# Shaping a minibinder against a winged helix-turn-helix regulator

Our target is a winged helix-turn-helix transcriptional regulator from Amycolatopsis.

Here is its sequence: MLLNIYHGGHELFAGRLMNAVESRTDLIQAISGKWTFTVMAALHRREIGFSELLAETEMEPKQMVRVLERLRQFGLVERFVPSVNSSWRPRYRLSEIGSEVLVRTGEIAAAWAESTGRKNFFSDTADCGTQ

We start from this 73-residue minibinder: MSEEEREKLLKKLKEEARKRYKEKYGKPPSPDDMTYMYIILEDLFGKYKVETEEDIEKVLKAFEELMDKIKKN

Predicted starting complex, target first:
């Protein structure tokens, strides 16, 4: 993470740019990893445990832990134990904002690819019917 | 199984996993290693529905298989 030099300051003469840049930078860092959207897409389909995530993504266990812990640190993924009586097993799910990040970045990438003539590899899994 | 019994079994599982790690690698796991070990152990504990101390061995075998993959890659 880059050094945070913006101590809560909101600079009106720079408009929203100073605050938006820091927040956007933090978010981009949270989601910029190679496997980040693979993991988020798996969790978008259902709440699942660590072993099922490994099997579904075919990721190495250490990579999965790093991605999950980073996503949790930034509030995009939650680890929980279902409250159903006998089934004690930690599971993962996207937070509300994590789901929004996944969907919105897909929409932005699709729009960008279409406007610039690029292939949109992220829209291959589009389930929201935007195309 | 009661919450107290589950906590005891889970604690015993984690202690045995740390012991076997130290025996295999000559030193205890680092704090970073502990983090992913416990995530994996807790997942396997639930997956195998551990209810007795005999069930712990099943989890430890599954855990060792995953650790072998981690260390090879």
């Amino acid at each position: 993470m880059l050094l945070n030099i913006y101590h809560g300051g909101h600079e009106l003469f720079a408009g929203r740019l100073m605050n938006a840049v820091e927040s956007r930078t933090d978010l981009i860092q949270a989601i910029s990893g190679k496997w980040t959207f693979t993991v988020m897409a798996a969790l978008h389909r259902r709440e699942i445990g660590f072993s099922e995530l490994l099997a579904e993504t075919e990721m190495e266990p250490k990579q999965m832990v790093r991605v999950l812990e980073r996503l949790r640190q930034f509030g995009l993924v939650e680890r929980f134990v279902p409250s159903v009586n006998s089934s004690w097993r930690p599971r993962y799910r996207l937070s509300e904002i994590g789901s929004e990040v996944l969907v919105r970045t897909g929409e932005i990438a699709a729009a960008w690819a279409e406007s610039t003539g690029r292939k949109n590899f992220f829209s291959d899994t589009a389930d929201c019917g935007t195309q | 199984m009661s919450e107290e019994e589950r906590e005891k079994l889970l604690k015993k599982l984690k202690e045995e996993a740390r012991k076997r790690y130290k025996e295999k690698y000559g030193k205890p796991p680092s704090p970073d290693d502990m983090t992913y070990m416990y995530i994996i152990l807790e997942d396997l504990f639930g997956k195998y529905k551990v209810e007795t101390e005999e069930d712990i061995e099943k989890v430890l075998k599954a855990f060792e298989e995953l650790m072998d993959k981690i260390k090879k890659n």

The target's site includes F50, S51, L54, P61, K62 and V65 in helices, R79 on a strand, and W88 and R89 in a loop. The binder meets it mainly through its second helix, while its first helix reaches W88 and its third reaches P61. All structures and binding effects here are computed, not measured.

We compare each design with the current lead, the best so far. Mutations are always in the binder.

## L to R at position 10, D to N at position 43

In the starting binder, L10 rests against target W88. Binder D43 hydrogen-bonds to the target's S51 and the backbone of F50 and S51, and forms a salt bridge with R89.

Of the two designs, the predicted better binder is the starting one, by far. The variant has no reliable placement. Losing D43's charge may be responsible, but so may the new arginine.

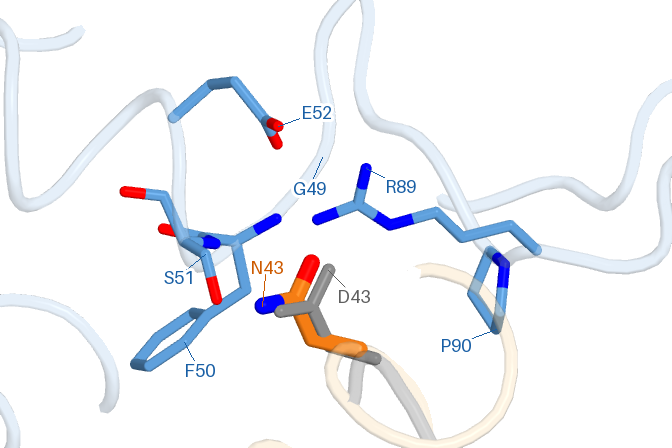
D to N at position 43, overlaid on the earlier pose, with the old side chain gray, the new orange, and target residues including F50, S51 and R89 blue. Each close-up shows one of several predicted models, with close polar atoms joined by dashes; the text counts only contacts that most of the models share.

## I to L at position 40, L to K at position 66

Binder I40, on the second helix, touches target F50, while L66, on the third, only grazes target P61.

These mutations make the design bind worse in the prediction. Neither new residue holds a steady contact, and binder D43 loses its hydrogen bonds to the target backbone, suggesting a less well seated helix.

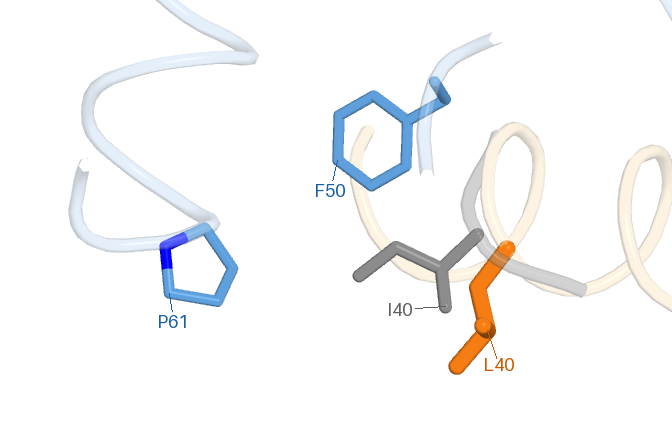
I to L at position 40, with target F50 and P61.

## I to L at position 39, I to Y at position 40

Both isoleucines touch target F50, and binder I39 also reaches target V65 and E69.

What this pair produces is tighter predicted binding, so it becomes the current lead. Binder L39 keeps only F50, but Y40 spans target F50, S51 and L54. Binder Y36 trades target V65 for F50 and P61, while T35 picks up V65. Broader coverage around F50 may explain the gain, though we cannot credit either mutation alone.

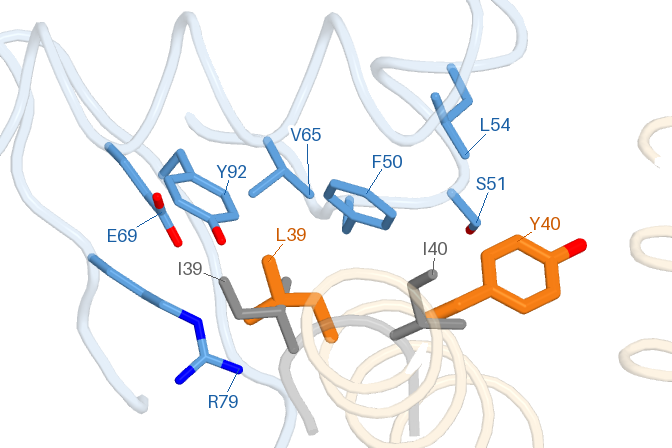
I to L at position 39 and I to Y at position 40, with target F50, S51, L54 and V65.

## S to T at position 2, Y to W at position 36

Binder S2 sits in a loop without steady target contact. Y36, on the second helix, meets target F50, P61 and K62.

Between lead and variant, the prediction favors the variant, and we carry both mutations forward. W36 keeps the same partners, plausibly covering them better with its larger ring. Binder L44 gains target S51, although some packing on target W88 and F50 goes.

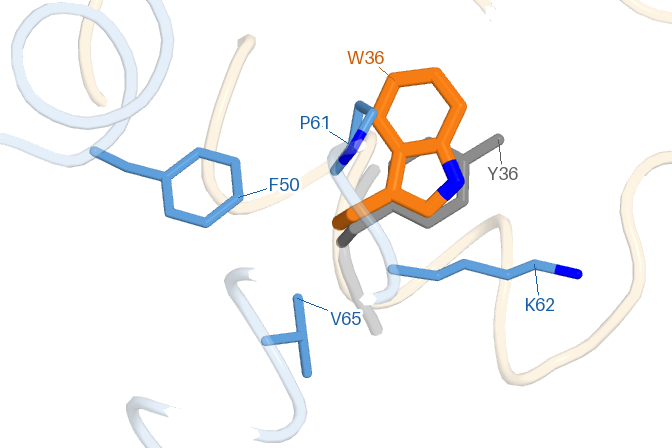
Y to W at position 36, with target F50, P61 and K62.

## Y to R at position 40, K to L at position 69

Binder Y40 covers target F50, S51 and L54, while third-helix K69 just brushes target E60.

Together, the mutations make predicted binding far worse, with no dependable pose. A charged arginine probably suits this largely nonpolar patch poorly, though it is not tested alone.

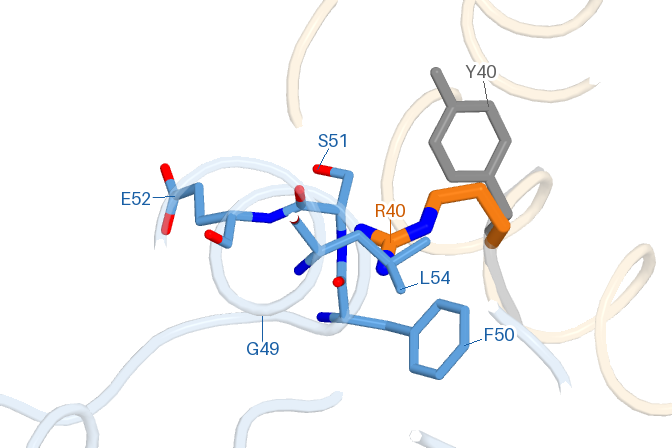
Y to R at position 40, overlaid on the earlier pose, with target F50, S51 and L54.

## W to Y at position 36, D to E at position 43

Binder W36 lies against target F50, P61 and K62, and D43 ties the target's F50 backbone, S51 and R89 together.

The result is much weaker computed binding, and the binder's placement is uncertain. Glutamate keeps the charge, but its extra carbon may misalign the hydrogen bonds. Giving up tryptophan could also contribute.

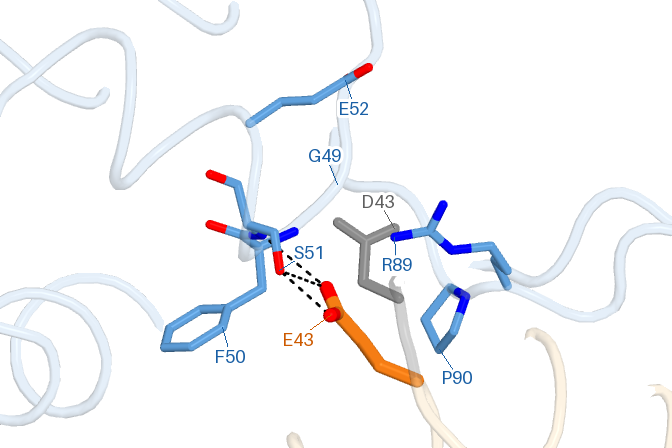
D to E at position 43, with target F50, S51 and R89.

## R to Y at position 6, I to L at position 70

On the binder's flanking helices, R6 leans on target W88 and I70 on target P61.

Of lead and variant, neither is clearly the better binder in the prediction, so the lead stays. Y6 and L70 keep the same partners. Both swaps may be tolerated, or their effects may cancel.

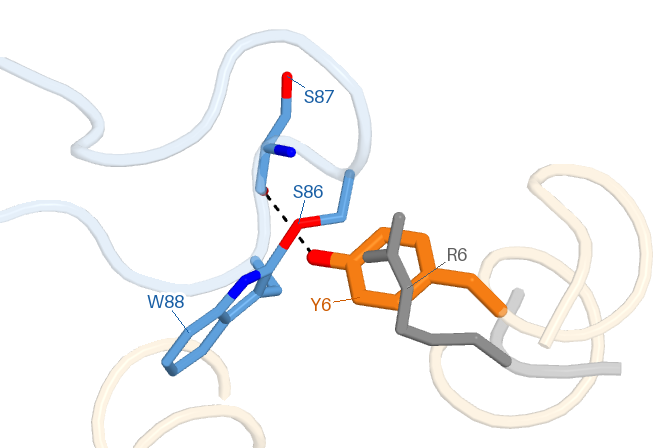
R to Y at position 6, with target S86, S87 and W88.

## I to L at position 70, K to E at position 71

Binder I70 touches target P61, and its neighbor K71 makes a backbone hydrogen bond with target E60.

These mutations make the design bind better in the prediction, and it becomes the current lead. L70 still meets P61, while E71 has no steady contact. Farther away, binder L10 and E42 gain packing on target W88, and D43 on target F50. The binder may settle differently, but the local contacts do not explain the gain.

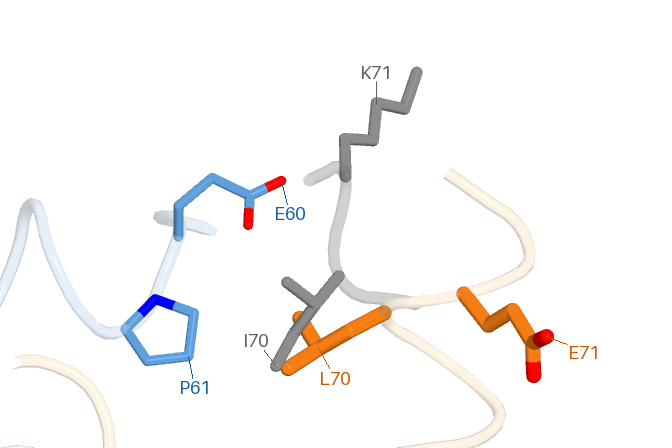
I to L at position 70 and K to E at position 71, with target E60 and P61.

## R to Y at position 6, Y to F at position 21

In the binder's first helix, R6 touches target W88, while Y21 has no lasting target contact.

What we get is weaker predicted binding. Y6 still reaches W88, but binder L10, E42 and F45 lose it. Perhaps tyrosine disturbs that cluster, a cost its earlier pairing could have masked, or perhaps Y21's hydroxyl matters within the binder.

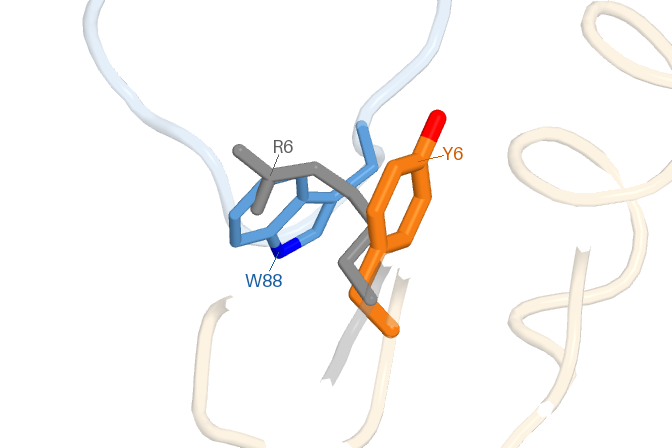
R to Y at position 6, with target W88.

## D to W at position 33, G to V at position 46

Along the second helix, binder D33 forms a salt bridge with target K62, and G46 skims target W88 and R89.

The predicted better binder is the current lead, by a wide margin. The variant finds no convincing pose. Tryptophan cannot keep the salt bridge, and valine may crowd the target's loop.

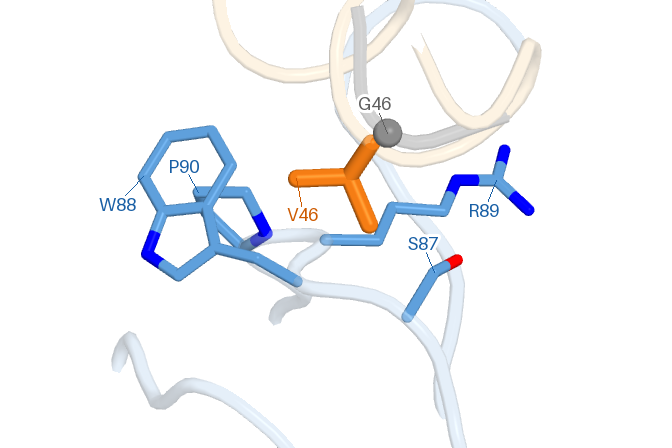
G to V at position 46, overlaid on the earlier pose, with target W88 and R89.

## L to E at position 10, D to Y at position 33

Binder L10 offers target W88 a nonpolar surface, while D33 pairs with target K62.

The mutations make modelled binding far worse. E10 still touches W88, but Y33 has no steady partner. Binder W36 loses target F50, and D43 loses its hydrogen bond to that residue's backbone. Both the missing salt bridge and the charge beside W88 are plausible causes.

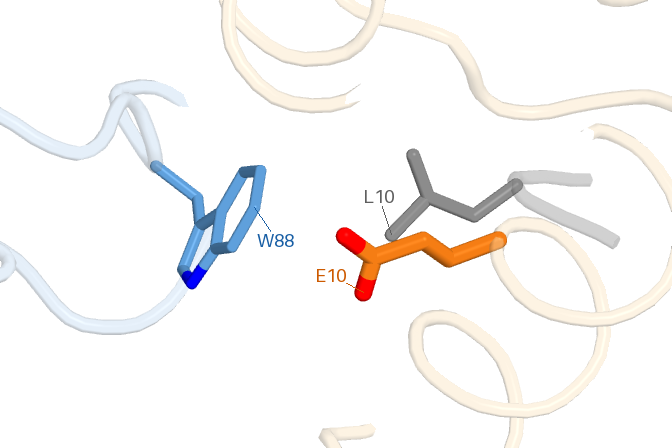
L to E at position 10, with target W88.

## T to S at position 2, D to E at position 33

Binder T2 makes no steady target contact, and D33 again starts out paired with target K62.

This pair produces essentially unaltered predicted binding, and we keep the lead. S2 stays uninvolved, while E33 retains the salt bridge and also rests against K62. Here charge seems to matter more than length.

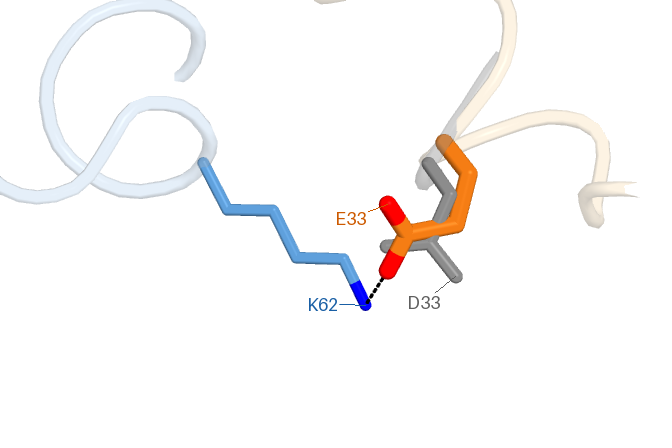
D to E at position 33, with target K62.

## D to W at position 32, L to W at position 39

On the second helix, binder D32 hardly reaches target K62, and L39 sits against target F50.

Of the two designs, the current lead is expected to bind far better. Yet W32 touches target K62 and V65, and W39 spans target F50, V65, L68 and E69. Meanwhile binder L10 and F45 lose target W88, so the added bulk may tilt the binder. More contact need not mean a better fit.

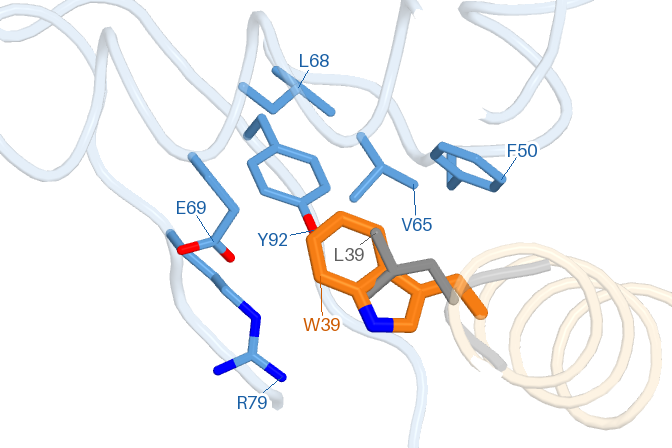
L to W at position 39, with target F50, V65, L68 and E69.

## E to D at position 42, K to N at position 49

Binder E42 forms a salt bridge with target R79 and touches W88. Binder K49, in a loop, has no steady partner.

With these mutations, the design is predicted to bind about the same, so the lead stands. D42 keeps both interactions, and N49 grazes target S86 and S87. The shorter acid apparently reaches far enough.

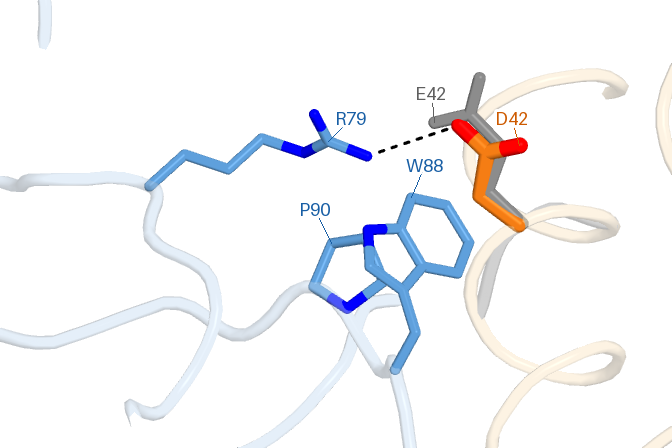
E to D at position 42, with target R79 and W88.

## R to K at position 6, D to N at position 43

Binder R6 lies on target W88, while D43 combines its hydrogen bonds with the salt bridge to target R89.

What follows is far weaker predicted binding, without a trustworthy pose. Asparagine has roughly aspartate's shape but no charge. Both designs carrying it fare badly, which points toward position 43 without isolating it.

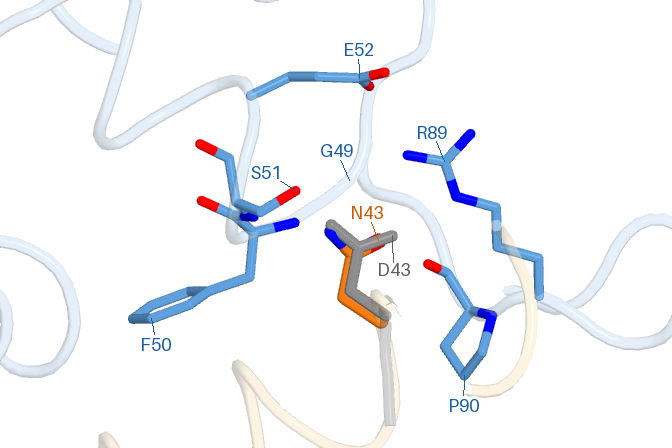
D to N at position 43, overlaid on the earlier pose, with target F50, S51 and R89.

## Y to L at position 40, L to M at position 70

Binder Y40 spans target F50, S51 and L54, and L70 meets target P61.

Neither design emerges as the better predicted binder, and the lead remains. L40 keeps F50 and S51, and M70 keeps P61, although binder D43 loses its hydrogen bond to the F50 backbone. In this setting tyrosine seems dispensable, so leucine's earlier setback may reflect its partner mutation or different neighbors.

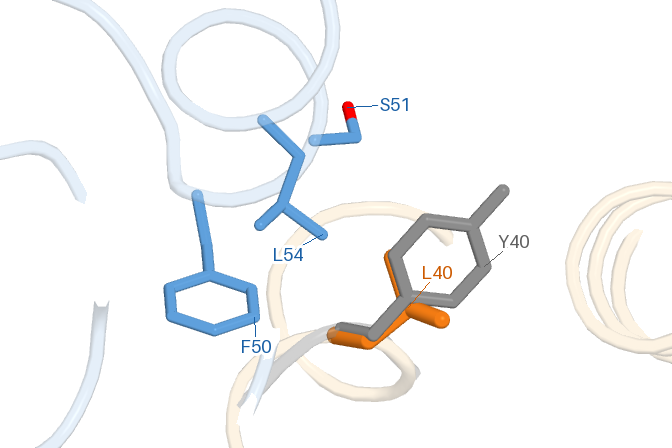
Y to L at position 40, with target F50, S51 and L54.

## W to Y at position 36, K to N at position 49

Binder W36 covers target F50, P61 and K62, while binder K49 has no regular contact.

These mutations make computed binding far worse. Y36 keeps P61 and K62 but loses F50, and N49 only brushes target S87. Since N49 also appears in a design with little change, losing tryptophan is the likelier cause.

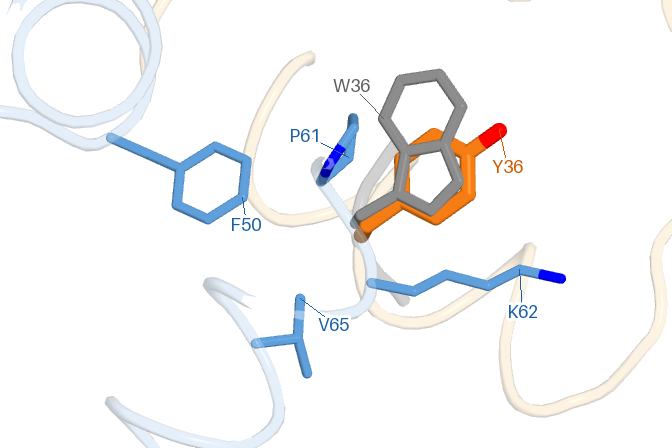
W to Y at position 36, with target F50, P61 and K62.

## L to M at position 39, L to A at position 44

On the second helix, binder L39 touches target F50, and L44 touches target S51.

The pair produces weaker predicted binding. M39 keeps F50, but A44 scarcely reaches S51. Binder Y40 also loses target L54, and L10 loses target W88. Trimming position 44 may loosen the packing, though methionine could contribute.

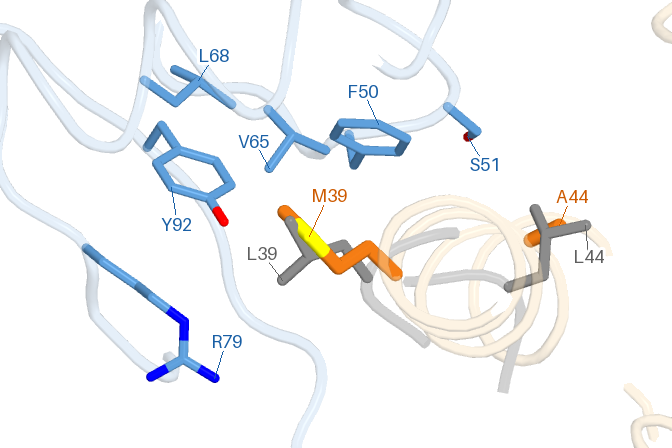
L to M at position 39 and L to A at position 44, with target F50, S51 and V65.

## What this target wants

The best design overall is predicted to bind far better than the start, with a confidently modelled interface. It carries S to T at position 2, Y to W at position 36, I to L at positions 39 and 70, I to Y at position 40, and K to E at position 71.

Here is its sequence: MTEEEREKLLKKLKEEARKRYKEKYGKPPSPDDMTWMYLYLEDLFGKYKVETEEDIEKVLKAFEELMDKLEKN

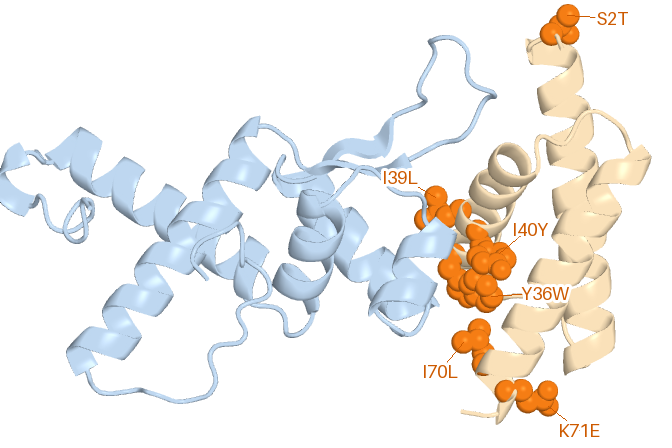
The final complex, with the target pale blue, the binder pale orange, and side chains that differ from the start as orange spheres.

The predictions favor a second helix that surrounds target F50 with nonpolar surface: tryptophan at binder position 36, leucine at 39, and tyrosine or leucine at 40, with leucine at 44 beside target S51. They favor aspartate specifically at 43, for the target's backbone, S51 and R89. Either acid appears to serve at 33 and 42, opposite target K62 and R79. On the flanks, they favor keeping binder R6 and L10 against target W88, and a nonpolar residue at 70 against target P61.

Since the mutations come in pairs, individual blame remains an inference. Still, the predictions argue against replacing D43, removing the acid at 33, putting charge at 10 or 40, shrinking 36 or 44, and adding bulk at 32, 39 or 46.